# Fitting a nanobody to a prevent-host-death family protein

The binder covers a surface of helices and loops where acidic side chains lie beside nonpolar ones. The target is a prevent-host-death family protein from Bifidobacterium, and the binder is a 124-residue nanobody. However plausible, all structures and binding effects here are computed, not measured.

Target sequence: MTIFQASDLAAKRTEVLQAARDGKAVIRDPQGQGLVMLPENRLQNLEQYNQWSLHLERLRRIIASGRRPSIAELGELAWLRVFDNEDLESFCEDLSDQLIACSADEDYSQLEQMIKEWKVTAGQLEDPLRKRILLHNGVDPDDFDDAKPFMEQDNVQ

Starting nanobody: DVQLVESGGGLVQPGGSLRLSCAASGFTFSDYTMGWFRQAPGKEREFIGAINKDGGTTYYAVSEKGRFTISRDNSKNTLYLQMNSLRPEDTAVYYCAASDRKSVVYLFRSPDYWGQGTLVTVSS

Backbone model:
């Protein structure tokens, strides 16, 4: 493993680029700080793994508490709010499996596809909170955590 | 042989009601998540609702707006769709679908079985 100096960016340009393509090029700046050059997709893969691993851990903690996650707790995953906890457990299982497979393959396209499929599904499902608001002018008849139907807005057809 | 057979379709006037049935055979019905979909001529297939294996959780499409109720009777191996306040826009072929996977997402991705469809026509 060759550690490059800042001057090597000019004097050994081809060698530095080849080291980056082969995985990473390690470069010392003039203050002695270690820097790395690596393929962009490899960095993107590491960032996706870190982001989704943190999402997975947080979701599992919320679900293990036995209560429904709030929109604030879901944050950028708020689109998951339409699913019951059994389906959220299935999402976590799918996410865990994809993180293992995508990390081994160094290819995150299948994780992206899995997320897209869950998002598309979520977009077709009635939001329980939105359902309760729409039906608050009447009571949702279906269950305790969902309001009973009263659909004033349907009459605007 | 596995079969899903829809029935109860027909011609109905706007504002009317219909109850669709989906009779299942050839598999253990109580092990399957079930769903209803519809397809109008020239349109993509549209999700209507889903129900988990024991009937404890139901999901409905955003477009459904509380007019439809999905239910199942595991002792009769039958899935139901009660449709009220029918509109001409509800005219479509209605299909049931089955998946042995836990999550509703698998009905969208790759259900194990589809029914043949039953035509509902809503016309004055």
């Amino acid at each position: 493993m060759t550690i490059f100096q800042a001057s090597d960016l000019a004097a050994k340009r081809t060698e530095v680029l080849q080291a980056a393509r082969d995985g990473k090029a390690v470069i010392r700046d003039p203050q002695g700080q270690g820097l790395v050059m690596l393929p962009e997709n490899r960095l993107q893969n590491l960032e996706q793994y870190n982001q989704w691993s943190l999402h997975l851990e947080r979701l599992r903690r919320i679900i293990a508490s036995g209560r429904r996650p709030s929109i604030a707790e879901l944050g950028e995953l708020a689109w998951l709010r339409v699913f019951d906890n059994e389906d959220l457990e299935s999402f976590c299982e799918d996410l865990s499996d994809q993180l293992i497979a995508c990390s081994a393959d160094e290819d995150y396209s299948q994780l992206e596809q899995m997320i897209k499929e869950w998002k598309v599904t979520a977009g077709q499902l009635e939001d329980p909170l939105r359902k309760r608001i729409l039906l608050h002018n009447g009571v949702d008849p279906d269950d305790f955590d969902d309001a009973k139907p009263f659909m004033e807005q349907d009459n605007v057809q | 042989d596995v079969q899903l057979v829809e029935s109860g379709g027909g011609l109905v006037q706007p504002g009317g009601s219909l109850r669709l049935s989906c009779a299942a055979s050839g598999f253990t019905f109580s092990d399957y998540t079930m769903g209803w979909f519809r397809q109008a001529p020239g349109k993509e297939r549209e999700f209507i609702g889903a129900i988990n294996k024991d009937g404890g959780t139901t999901y409905y499409a955003v477009s459904e707006k509380g007019r439809f109720t999905i239910s199942r009777d595991n002792s009769k191996n039958t899935l139901y769709l009660q449709m009220n306040s029918l509109r001409p826009e509800d005219t479509a072929v209605y299909y049931c679908a089955a998946s042995d996977r836990k999550s509703v997402v698998y009905l969208f991705r790759s259900p194990d079985y589809w029914g043949q469809g039953t035509l509902v026509t809503v016309s004055s």

Numbering runs sequentially along each chain, without an antibody scheme. Each round mutates the reference, the best nanobody so far. Residues belong to the nanobody unless marked as the target's.

## CDR3 and the helix around target T121

Q: Do V to L at position 105, F to I at position 108 and R to F at position 109 leave binding better or worse?

A: Far worse, by prediction. In the reference, V105 rests against target W118 and T121, F108 meets target T121 and Q124, and R109 forms salt bridges with target D94 and E117. The variant cannot be placed reliably, and no single mutation can be blamed.

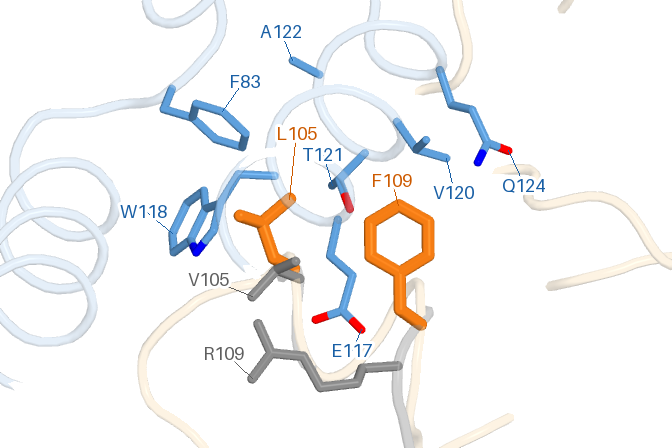
V to L at position 105 and R to F at position 109 on the earlier pose, with old side chains gray, new ones orange and target residues, including E117 and W118, blue. Here and below, any dashes link polar atoms that lie close in one sampled model; some don't hold up in repeat predictions, and the text doesn't count them.

Q: Where does F to I at position 108 alone stand?

A: Ahead in predicted binding, so it becomes the reference. Isoleucine keeps target T121 and trades target Q124 for L125, plausibly a better nonpolar partner. The pose shifts, pairing K102 with target E93 and separating R109 from target D94.

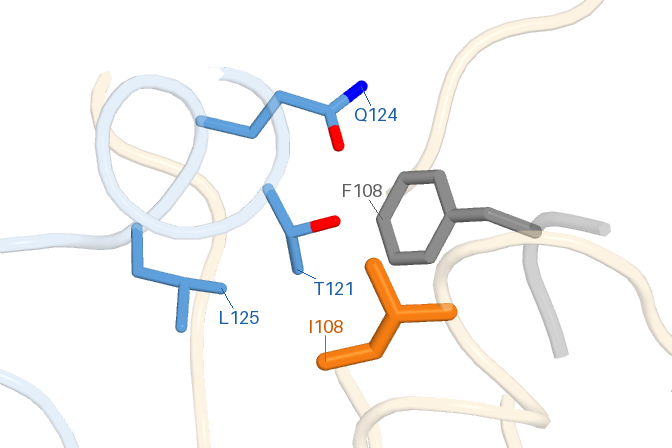
F to I at position 108 near target T121, Q124 and L125, with the old binder laid onto the new pose.

Q: How do D to S at position 100, V to K at position 105 and R to Y at position 109 affect complex formation?

A: It is predicted to be favored, and all three carry forward. K105 gives up valine's contacts with target F83 and D87 but forms a salt bridge with target E117, which Y109 also touches. Position 100 has no lasting contact either way. The pose moves, and credit remains with the group.

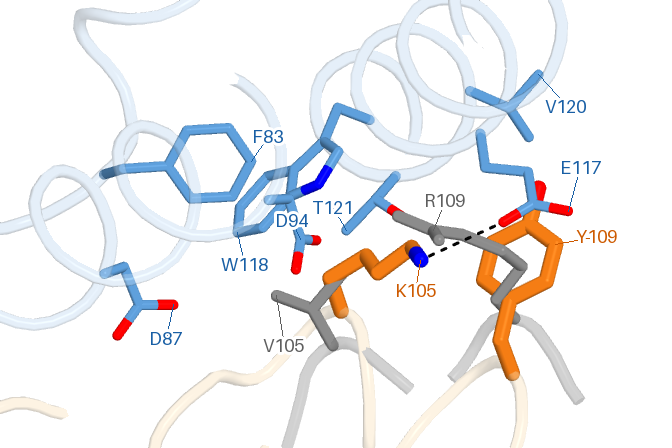
V to K at position 105 and R to Y at position 109 near target E117, W118 and T121.

Q: How would the nanobody fare with K to N at position 105?

A: Likely far worse, with no dependable pose. Short, neutral asparagine probably replaces neither lysine's salt bridge nor its packing against target W118 and T121.

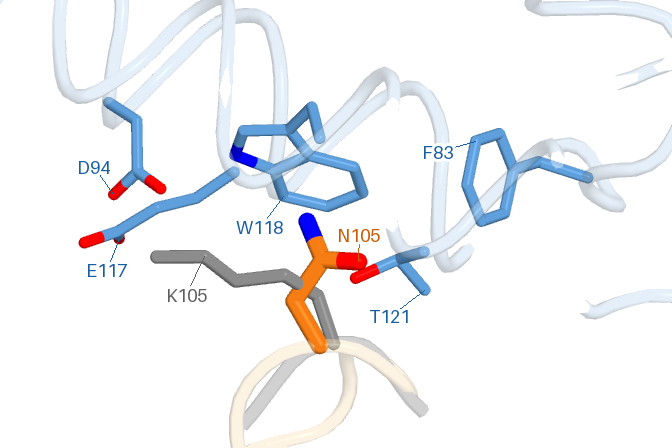
K to N at position 105 on the earlier pose, near target E117 and W118.

Q: How does K to L at position 105 compare?

A: It probably underperforms by a wide margin, again without a reliable pose. Losing the charge may contribute, but uncharged valine supports a pose in earlier designs, so that explanation is incomplete.

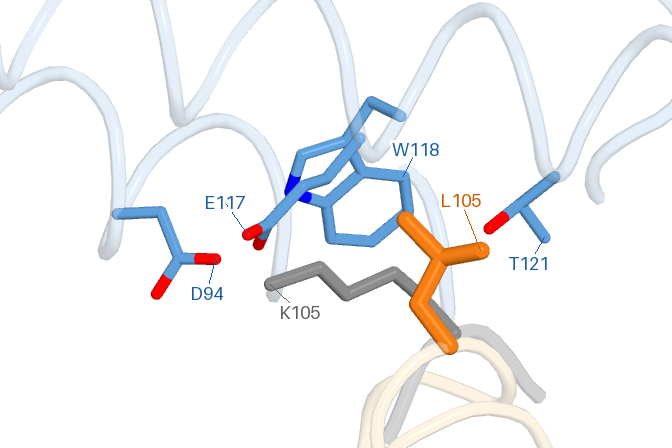
K to L at position 105 on the earlier pose, near target W118 and T121.

Q: Does K to F at position 105 leave binding better or worse?

A: Better, by prediction, and it is kept. Phenylalanine lies against target E117, W118 and T121 without a salt bridge. Its broad, flat ring may fit this patch as leucine cannot. Y106 also gains contact with target S90.

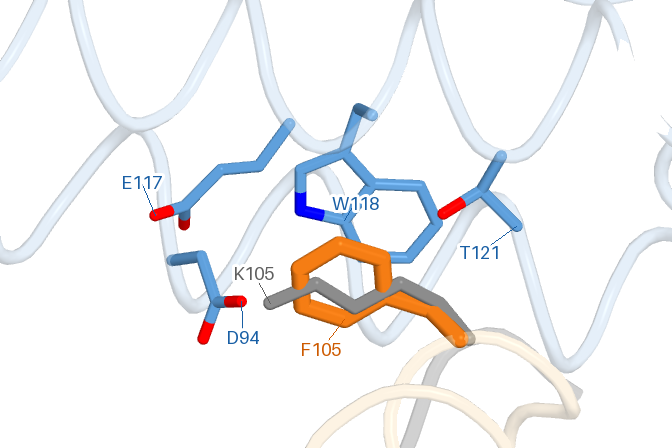
K to F at position 105 near target E117, W118 and T121.

## The CDR loops and the acidic patches

Q: Where does S to R at position 103 stand?

A: Far behind in predicted binding, with no trustworthy pose. Serine sits against target D87 and hydrogen-bonds to it. Arginine has a complementary charge but may be too bulky here.

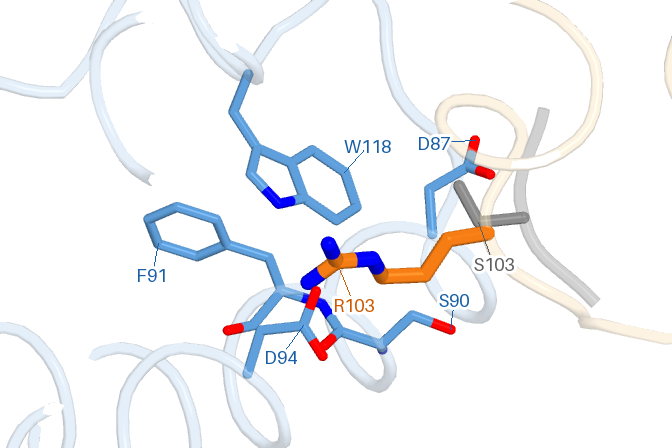
S to R at position 103 on the earlier pose, near target D87, S90 and F91.

Q: What does R to G at position 101 do to complex formation?

A: It is predicted to change little, and the reference stays. Arginine only grazes target D94, so there is apparently little to lose when glycine drops that contact.

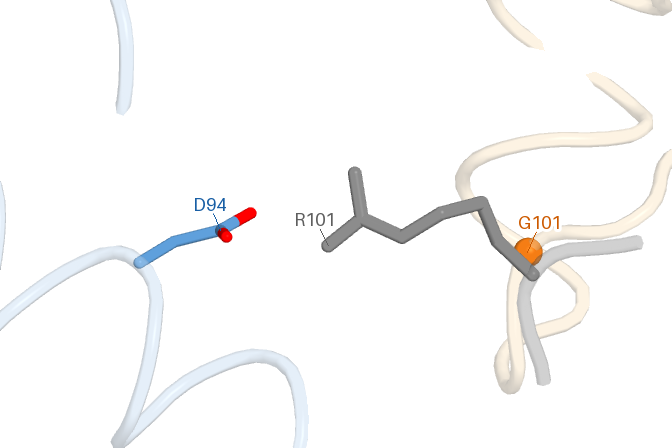
R to G at position 101 near target D94.

Q: How would the nanobody fare with K to W at position 53 and Y to R at position 109?

A: Likely better, and both carry forward. In a shifted pose, W53 hydrogen-bonds to target E86, whereas lysine has no steady partner. R109 replaces tyrosine's hydrogen bond to the backbone of target E117 with a salt bridge to its side chain. Either mutation could contribute.

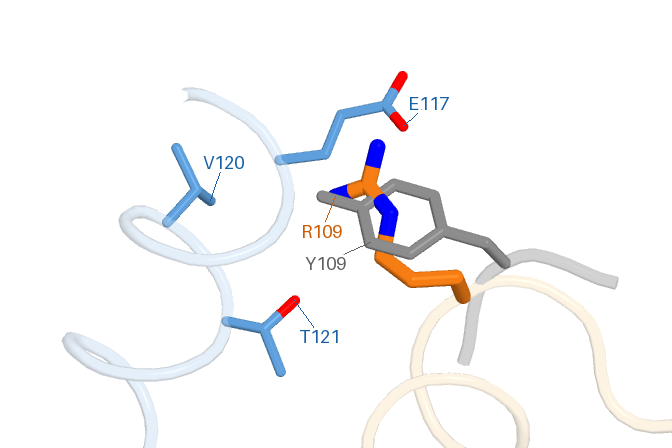
Y to R at position 109 near target E117, V120 and T121.

Q: How does V to N at position 104 compare?

A: It probably underperforms severely. The backbone hydrogen bond to target D87 survives, but this position loses its packing against target F83 and the pose shifts. A polar amide seems a poor substitute for valine beside that ring.

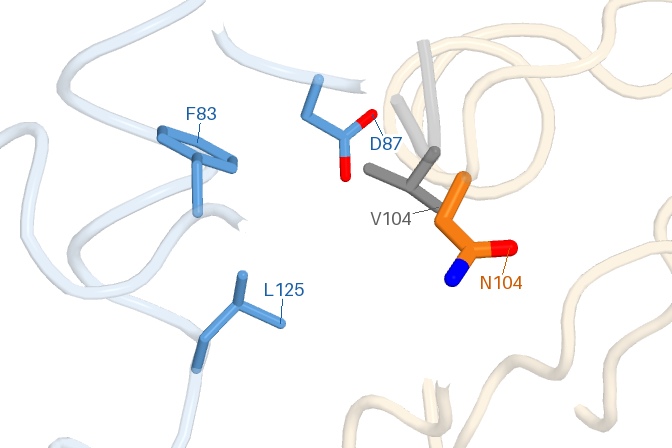
V to N at position 104 near target F83, D87 and L125.

## CDR2 beside target K131

Q: Does T to D at position 58 leave binding better or worse?

A: Neither; predicted binding is about equal, so threonine stays. Where threonine only brushes target K131, aspartate adds a salt bridge and a backbone hydrogen bond. The cost of stripping water from the charges may offset the gain.

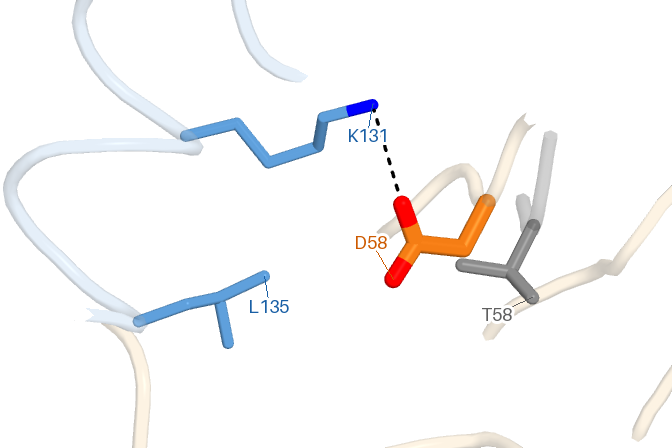
T to D at position 58 near target K131 and L135.

## The target surface from V82 to D94

Q: Where does Y to I at position 106 stand?

A: Far behind in the predictions. Tyrosine leans on target S90 and hydrogen-bonds to target D94. Isoleucine, shorter and lacking a hydroxyl, holds neither contact, and the altered pose also parts T57 from target D84.

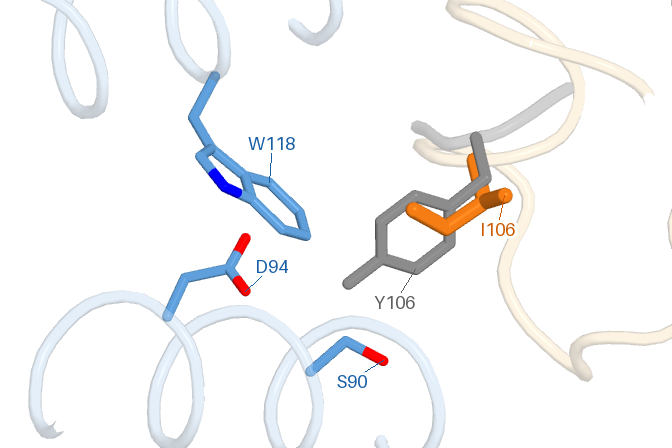
Y to I at position 106 near target S90, D94 and W118.

Q: How do N to H at position 52, T to Y at position 57 and V to R at position 104 affect complex formation?

A: It is predicted to be strongly disfavored. R104 gains a salt bridge with target D87 but leaves target F83, Y57 loses threonine's bond to target D84, and position 52 remains peripheral. Y60 also loses its backbone bond to target E126. Together, the losses apparently outweigh the new contacts.

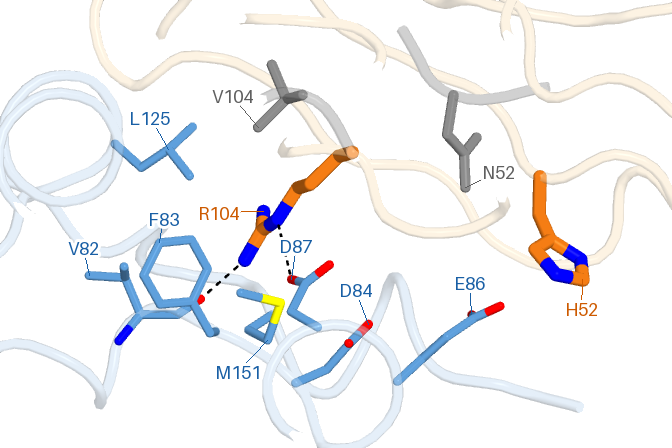
V to R at position 104 and N to H at position 52 near target F83, E86 and D87.

Q: How would the nanobody fare with S to N at position 103, V to H at position 104 and Y to H at position 106?

A: Likely far worse. The original residues engage target D87, F83, S90 and D94. No credible pose emerges, and the mutations' effects cannot be separated.

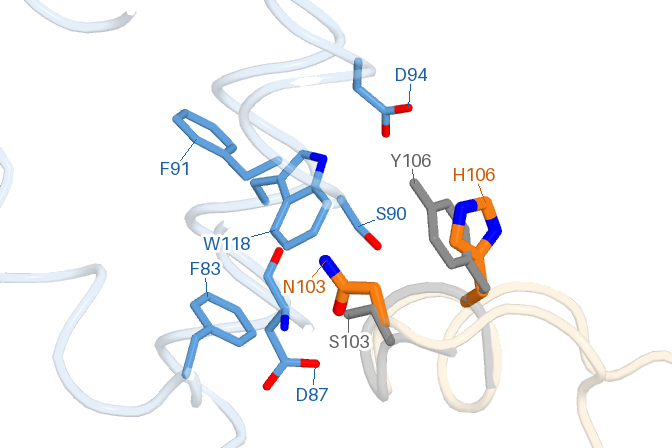
S to N at position 103 and Y to H at position 106 on the earlier pose, near target D87, S90 and D94.

Q: How do N to I at position 52 and R to N at position 101 compare with the reference?

A: The pair probably underperforms. Both positions only skim the target before and after. The cost may be indirect, since the shifted pose separates T57 from target D84 and Y106 from target S90.

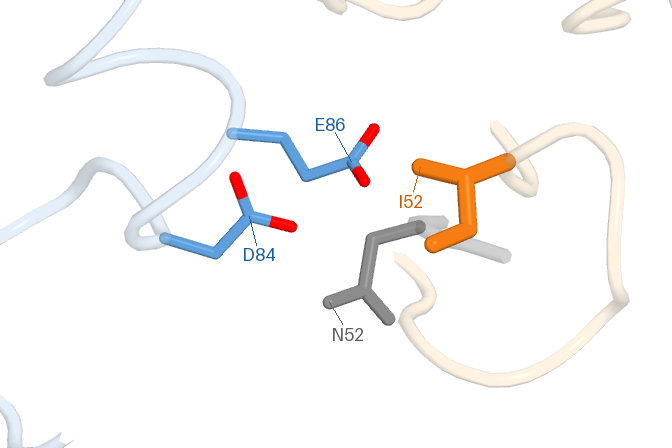
N to I at position 52 near target D84 and E86.

Q: Does W to S at position 53 leave binding better or worse?

A: Neither; predicted binding is about equal, and tryptophan stays. Serine loses the hydrogen bond to target E86, while K102 settles against that residue. The bond appears dispensable or readily compensated.

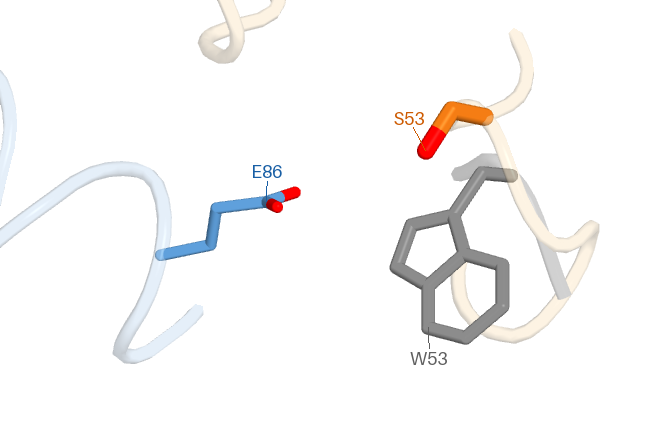
W to S at position 53 near target E86.

## The whole interface

The best design carries W53, S100, F105 and I108, with position 109 back at its starting arginine. It is predicted to bind far better than the starting nanobody.

Final nanobody: DVQLVESGGGLVQPGGSLRLSCAASGFTFSDYTMGWFRQAPGKEREFIGAINWDGGTTYYAVSEKGRFTISRDNSKNTLYLQMNSLRPEDTAVYYCAASSRKSVFYLIRSPDYWGQGTLVTVSS

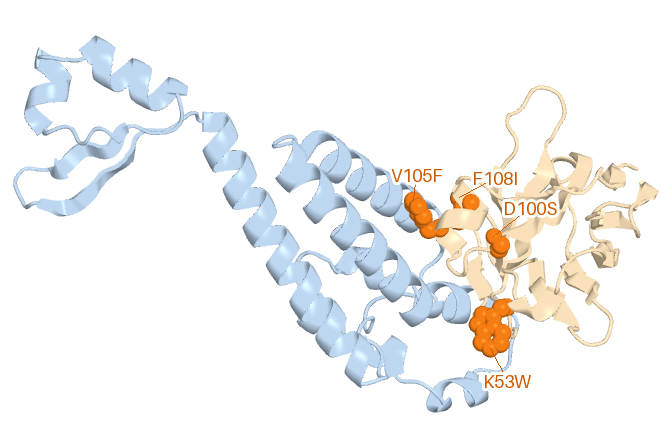
The final complex, with the target pale blue, the binder pale orange and side chains that differ from the start as orange spheres.

The predictions favor a CDR3 that combines nonpolar packing with well-placed polar groups. For packing, they prefer compact V104 against target F83, aromatic F105 against target W118 and T121, and branched I108 against target T121 and L125. Small S103 bonds to target D87, the hydroxyl of Y106 reaches target D94, and positive R109 pairs with target E117.

Outside CDR3, the favored interface keeps T57 and Y59 hydrogen-bonded to target D84, F47 against target L125, and the backbones of Y60 and V62 bonded to target E126 and Q124. Positions 53, 58 and 101 tolerate the single mutations tried.

The predictions argue against arginine at 103, asparagine at 104, leucine or asparagine at 105, and isoleucine at 106. Even on this acidic surface, they favor side chains that fit their site over added positive charge alone.